# Changes to a nanobody against a BolA family regulator

The target is a BolA family transcriptional regulator from Fastidiosibacteraceae.

Target sequence: MNTLEKEIIDKLEKAFSPSTLELIDETHKHQKHKQFQAGKSHFKLRIASEQLSSLSTLKAHQAIYTCLGELMQTQIHALSIQIDKS

Starting nanobody (numbered sequentially, not by an antibody scheme): EVQLVESGGGVVQPGGSLRLSCAASGFTFSLSDMYWYRQAAGIERELIASIYSDGTTKYVDSVKGRFTISRDNSENTMYLQMNSLRAEDTGLYYCTAMVFTPIGPDIITFENYWGQGTLVTVSS

Every structure and outcome here comes from computation rather than experiment.

## 1. D106N and I107T

With D106N and I107T in the binder's CDR3 loop, predicted engagement of the target intensifies. N106 keeps the backbone hydrogen bonds to target H61 and I83, adds contact with I83 and bonds to target D84. A neutral amide plausibly suits this acidic neighbour better than aspartate does. T107 rests against target Q82, as isoleucine did. Both changes enter the template, the best design so far, on which the next is built.

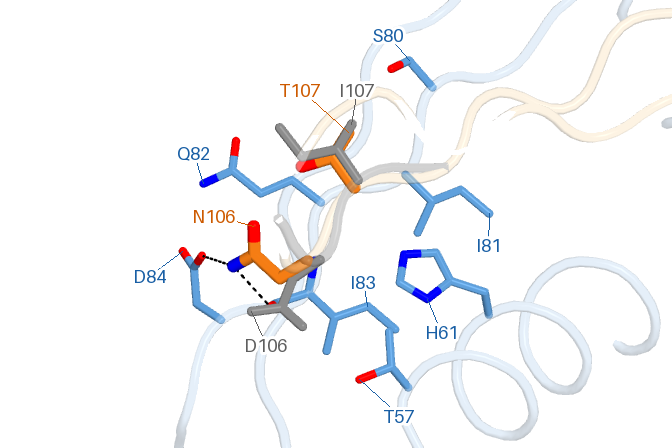
D106N and I107T near target H61, Q82, I83 and D84, with old side chains gray, new ones orange and target residues blue. Dashes in these pictures mark polar contacts in a single prediction; the text follows the consensus of the predictions, so the two can differ.

## 2. M98I, E111Y and N112S

The CDR3 changes M98I, E111Y and N112S give a predicted improvement on the template. I98 retains contact with target Y65 and M72. Y111 lies against target H77 and A78 without glutamate's hydrogen bond, while the smaller S112 still bonds to the target backbone at M72 and I76 and now touches Q73. The credit cannot be divided, and all three changes carry forward.

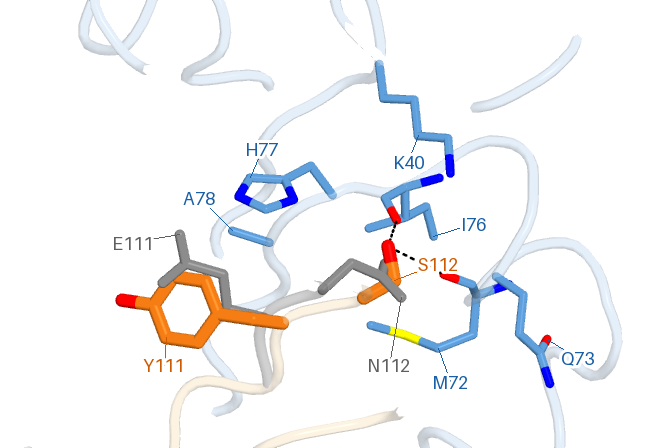
N112S and E111Y beside target M72, Q73, I76, H77 and A78.

## 3. T109I, F110V and S112F

Together, T109I, F110V and S112F seem to hurt predicted binding badly. I109 lacks the hydroxyl that bonded to target S80, and F112 loses serine's bonds to the target backbone at M72 and I76. V110 touches target M72 but gives up H61, Y65 and I81, probably because valine cannot span helix and strand as the ring does. The template stands.

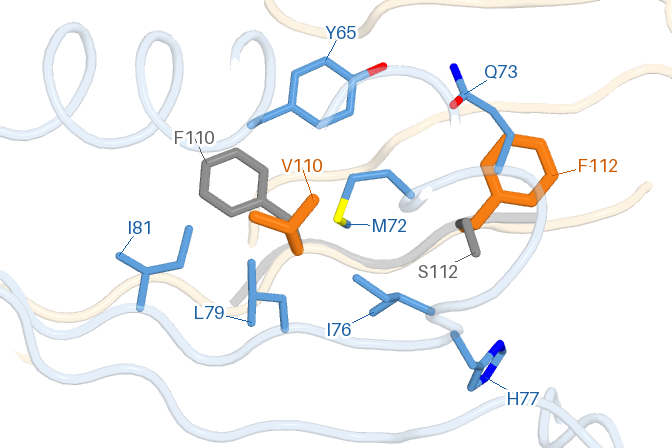
F110V and S112F with target Y65, M72, Q73, H77 and I81.

## 4. D33Y and F110Y

The D33Y and F110Y design is predicted to bind less tightly than the template. In CDR1, Y33 exchanges a hydrogen bond to target Y65 for packing. Y110 contacts target M72 in place of H61, suggesting that the added hydroxyl alters how the ring sits. Neither change is kept.

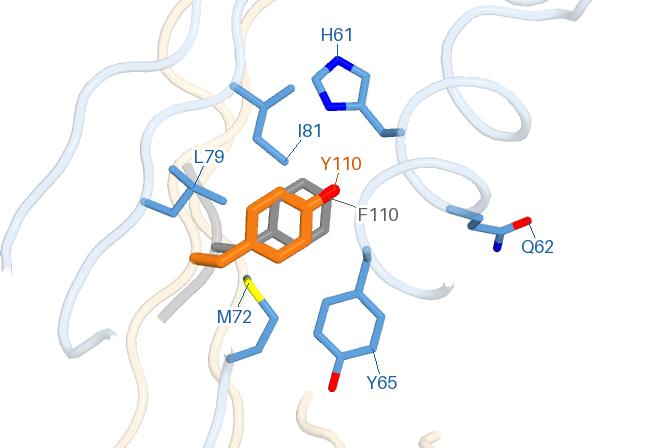
F110Y among target H61, Y65, M72 and I81.

## 5. V99A and F100Y

With V99A and F100Y in CDR3, the binder's modelled hold on the target is stronger. Position 99 has no stable target contact in either form. Y100 stays against target L58 and adds packing and a hydrogen bond to Q62, as suits a ring with a polar tip. Elsewhere, binder Y35 bonds to target Y65, and binder D54 forms a salt bridge with target K59. Both changes join the template, their separate effects unknown.

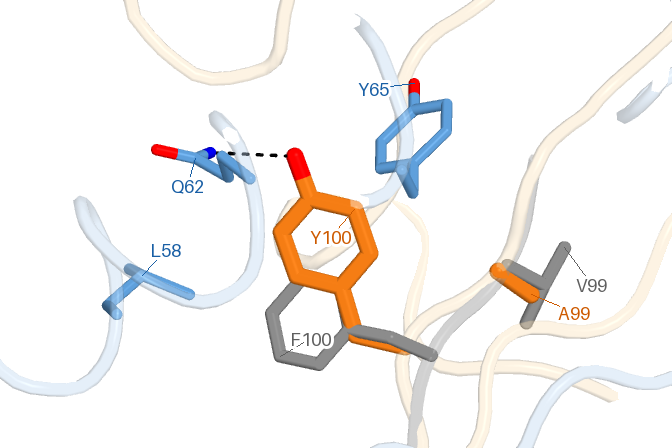
F100Y and V99A with target L58, Q62 and Y65.

## 6. Y35M, T109V and S112H

Predicted engagement wanes with Y35M, T109V and S112H. M35 in CDR1 and V109 both lack hydroxyls, forfeiting hydrogen bonds to target Y65 and S80 respectively. H112 gains contacts with target Q73 and H77, apparently too little to compensate, and the template is retained.

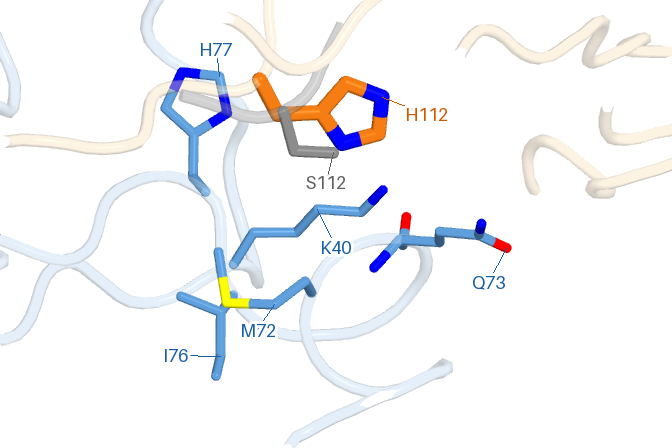
S112H beside target M72, Q73, I76 and H77.

## 7. F110Y and S112T

F110Y with S112T is a large computed regression from the template. Y110 again trades target H61 for M72. Although T112 bonds to the target backbone at M72 and I76, binder Y100 loses its contact with target L58 and its bond to Q62. The disturbance may therefore spread along the target helix. Both changes are dropped.

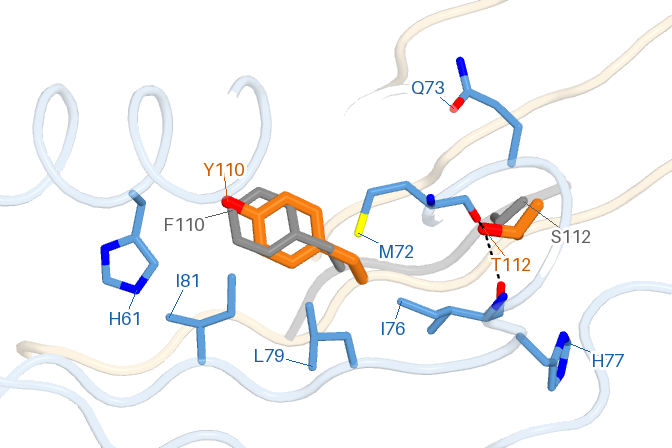
F110Y and S112T with target H61, M72, I76, H77 and I81.

## 8. T107H and F110V

T107H and F110V appear to hurt predicted binding severely. H107 adds a hydrogen bond to target S80 and contact with I81, but V110 again loses the ring's contacts with target H61, Y65 and I81. Binder D33 also parts from target Y65. Gains along the strand seemingly cannot replace this packing, so the template stays.

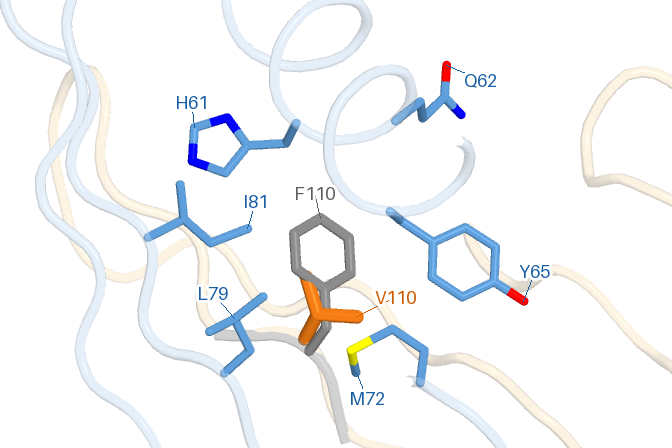
F110V among target H61, Y65, M72 and I81.

## 9. Y100T and N106L

The Y100T and N106L design is expected to bind far less tightly than the template. Neither new residue keeps a lasting contact with the target. Threonine is probably too short to reach target L58 and Q62, and L106 loses even the backbone bonds to target H61 and I83. The design is set aside.

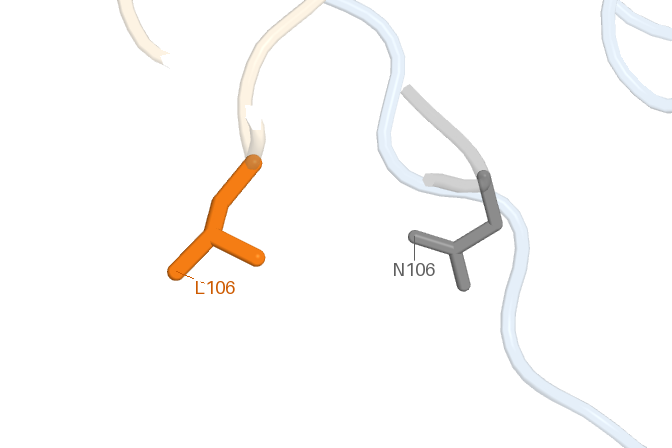
N106L, with the old binder laid onto the new pose and no target residue near enough to draw.

## 10. I98M and S112N

With I98M and S112N, both returns to starting residues, the modelled hold is weaker. M98 keeps target Y65 and M72 but loses Q73. N112 adds bonds to the target backbone, while binder Y100 and Y111 lose packing against target Q62 and H77 respectively. Extra local hydrogen bonds thus need not improve the whole interface, and I98 and S112 remain.

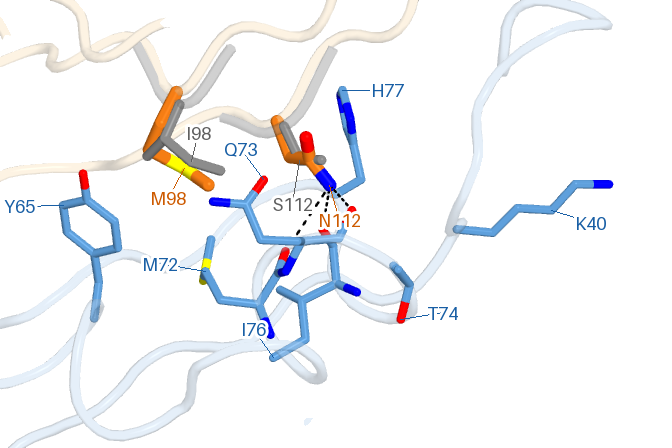
S112N and I98M near target Y65, M72, Q73, I76 and H77.

## 11. T107V, I108L and F110W

Computed engagement falls sharply with T107V, I108L and F110W. V107 leaves target Q82 and only grazes S80, and L108 loses a backbone bond to target H61. W110 reaches target L58 and bonds to H61, but binder Y100 loses its own contact with L58 and its bond to Q62, perhaps crowded by the larger ring. None of these changes is adopted.

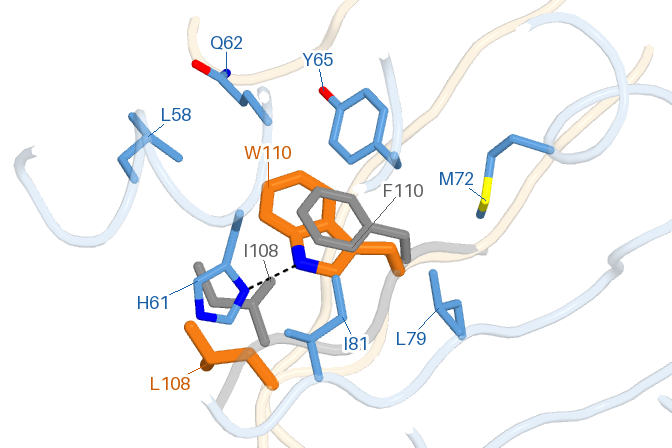
F110W and I108L with target L58, H61, Y65 and I81.

## 12. Y100N, I108L and T109V

Y100N, I108L and T109V make a predicted step back from the template. Here L108 preserves isoleucine's contacts, but N100 no longer holds target L58 or Q62, and V109 cannot hydrogen-bond to target S80 through its side chain. These losses plausibly account for the decline, and the template is unchanged.

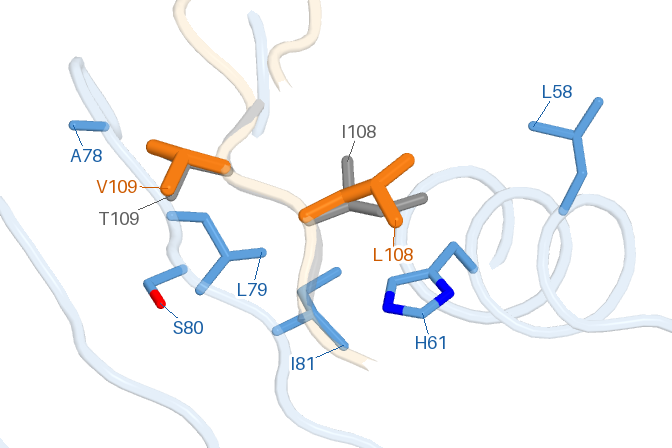
I108L and T109V beside target H61, L79, S80 and I81.

## 13. N106H and S112L

N106H and S112L seem to do great harm to modelled binding. Both residues keep their main-chain bonds, but H106 loses asparagine's side-chain bond and packing with target I83. Binder framework residues Y37 and L47 also release target Q73 and E70 respectively. Backbone pairing alone appears insufficient, and neither change is retained.

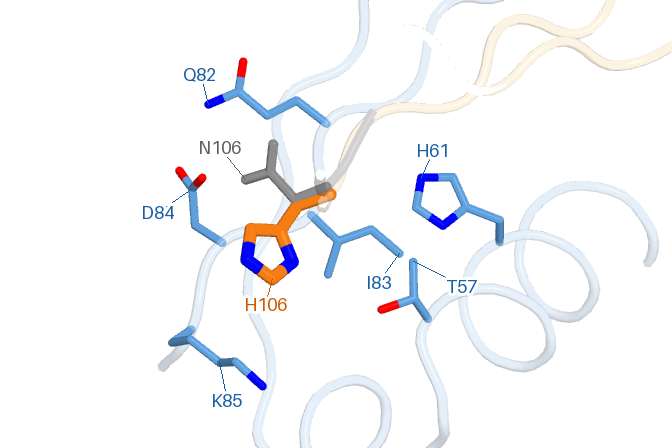
N106H near target H61, Q82, I83 and D84.

## 14. Y100N and Y111D

The Y100N and Y111D design is predicted to bind much more weakly than the template. N100 merely brushes target Q62, and D111 scarcely reaches target H77 and A78. Short polar side chains probably cannot cover the surfaces that the rings occupied. Both tyrosines stay.

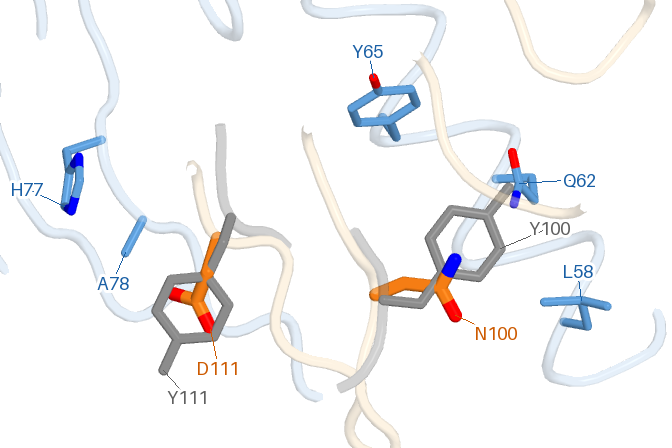
Y100N and Y111D with target L58, Q62, H77 and A78.

## 15. I98E and P105Y

With I98E and P105Y in CDR3, the predicted hold is far weaker. The binder cannot be placed reliably, so its new contacts are unknown. In the template, P105 only skims target T57, while I98 sits against target Y65, M72 and Q73. A charge in that partly nonpolar site could be costly, although this is conjecture. The changes are discarded.

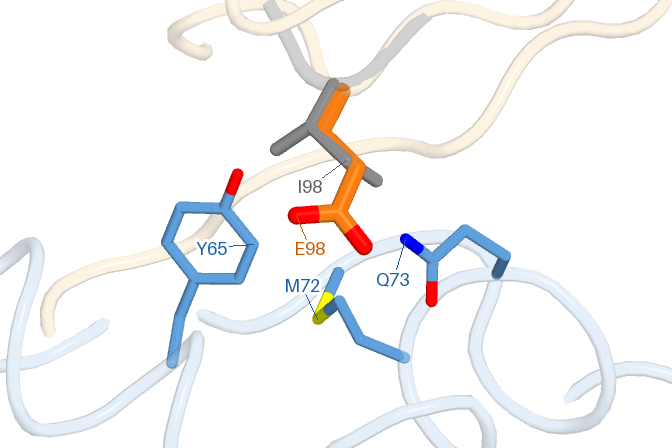
I98E, laid onto the earlier design's pose, with target Y65, M72 and Q73.

## 16. T107H and T109M

Modelled engagement diminishes with T107H and T109M. H107 gains a hydrogen bond to target S80, whereas M109 loses one and only rests against that serine. Binder N106 also loses its side-chain bond to the backbone of target I83. The histidine apparently does not offset these losses, and the template is kept.

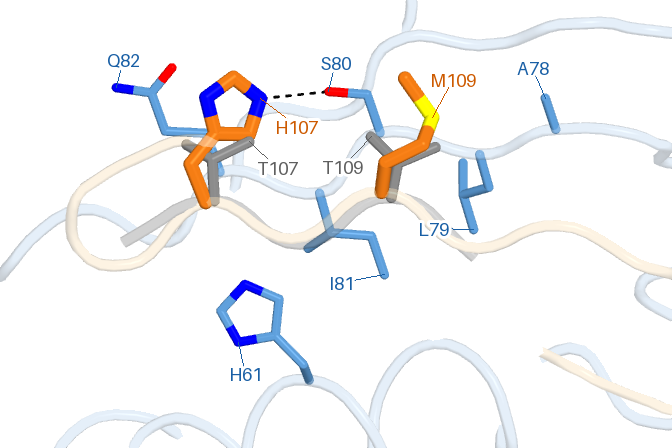
T107H and T109M along target S80, I81 and Q82.

## 17. I98M, Y100F and N106D

Restoring starting residues through I98M, Y100F and N106D is a large predicted regression. M98 loses target Q73, F100 loses target Q62, and D106 keeps only its main-chain bonds. The binder also shifts on the target, which suggests that the replaced residues together help to seat it. The reversions are not kept.

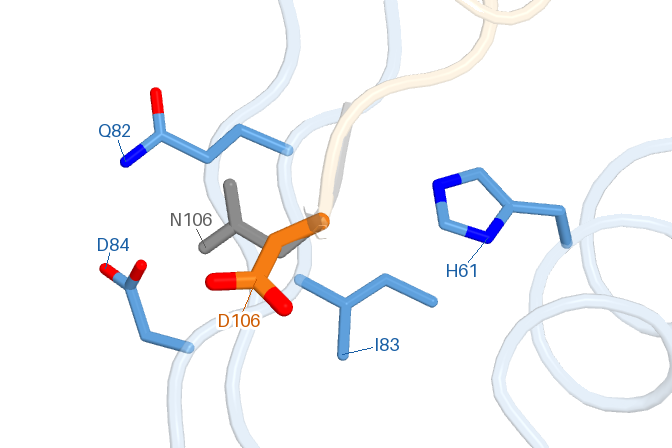
N106D beside target H61, Q82, I83 and D84.

## 18. P105I and Y113F

P105I and Y113F appear to hurt computed binding greatly. Local contacts do not explain this: residue 105 still grazes target T57, and residue 113 still lies against target H77. Further away, the binder loses bonds to target K59, Q62 and Y65, possibly because removing proline reshapes the loop. The template stands.

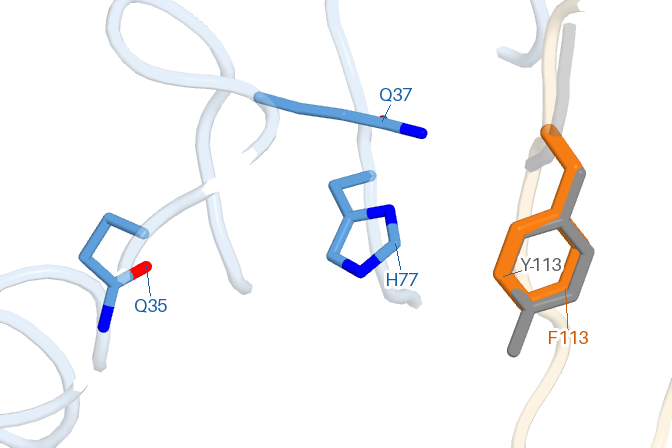
Y113F with target Q35, Q37 and H77.

## 19. I98M and T107I

The I98M and T107I design is expected to bind far less tightly than the template. M98 again loses target Q73, while I107 touches target Q82 as threonine does. Packing thins elsewhere at target Q62, Y65 and E70, but the contacts only partly explain so large a decline. Neither change is adopted.

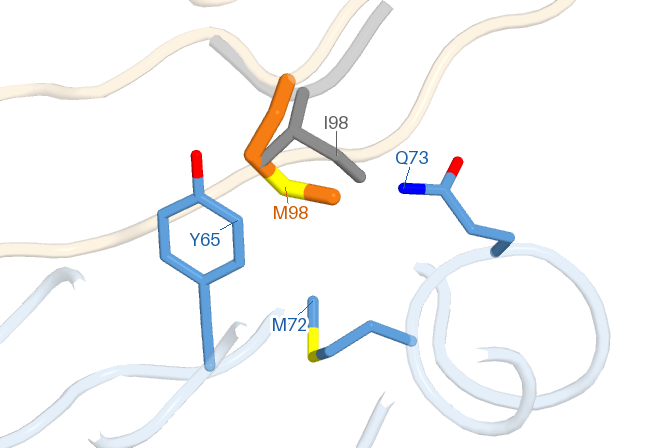
I98M against target Y65, M72 and Q73.

## The resulting binder and what the target favors

Design 5 is the best overall, with a confidently modelled interface and far better predicted binding than the start. It carries M98I, V99A, F100Y, D106N, I107T, E111Y and N112S.

Final sequence: EVQLVESGGGVVQPGGSLRLSCAASGFTFSLSDMYWYRQAAGIERELIASIYSDGTTKYVDSVKGRFTISRDNSENTMYLQMNSLRAEDTGLYYCTAIAYTPIGPNTITFYSYWGQGTLVTVSS

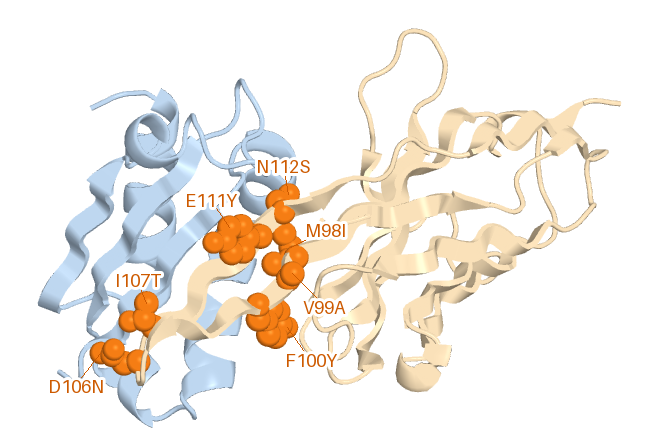
The final complex, with the target pale blue, the binder pale orange and side chains that differ from the start as orange spheres.

The predictions favor a CDR3 that runs alongside the target strand, pairing the backbone of binder positions 106, 108, 110 and 112 with target I83, I81, L79 and H77. Around it, binder D33 and Y35 bond to target Y65, CDR2 meets target K59 and Q62, and framework residues cover target E70 and Q73.

Because changes always come in groups, side-chain preferences are inferences. Against the target's helical surface, the predictions favor isoleucine at binder position 98, tyrosine at 100 to reach both target L58 and Q62, and phenylalanine at 110 between target H61, Y65 and I81. Along the strand and adjoining loop, they favor asparagine at binder position 106, threonine at 107, isoleucine at 108, a threonine hydroxyl at 109 for target S80, an aromatic ring at 111 and a small serine at 112.

Every design that replaces binder F110, T109, P105 or S112 fares worse in the predictions, as do those with short side chains at 100, aspartate at 111 or a charge at 98. These are the changes to avoid, even where they offer a new local contact.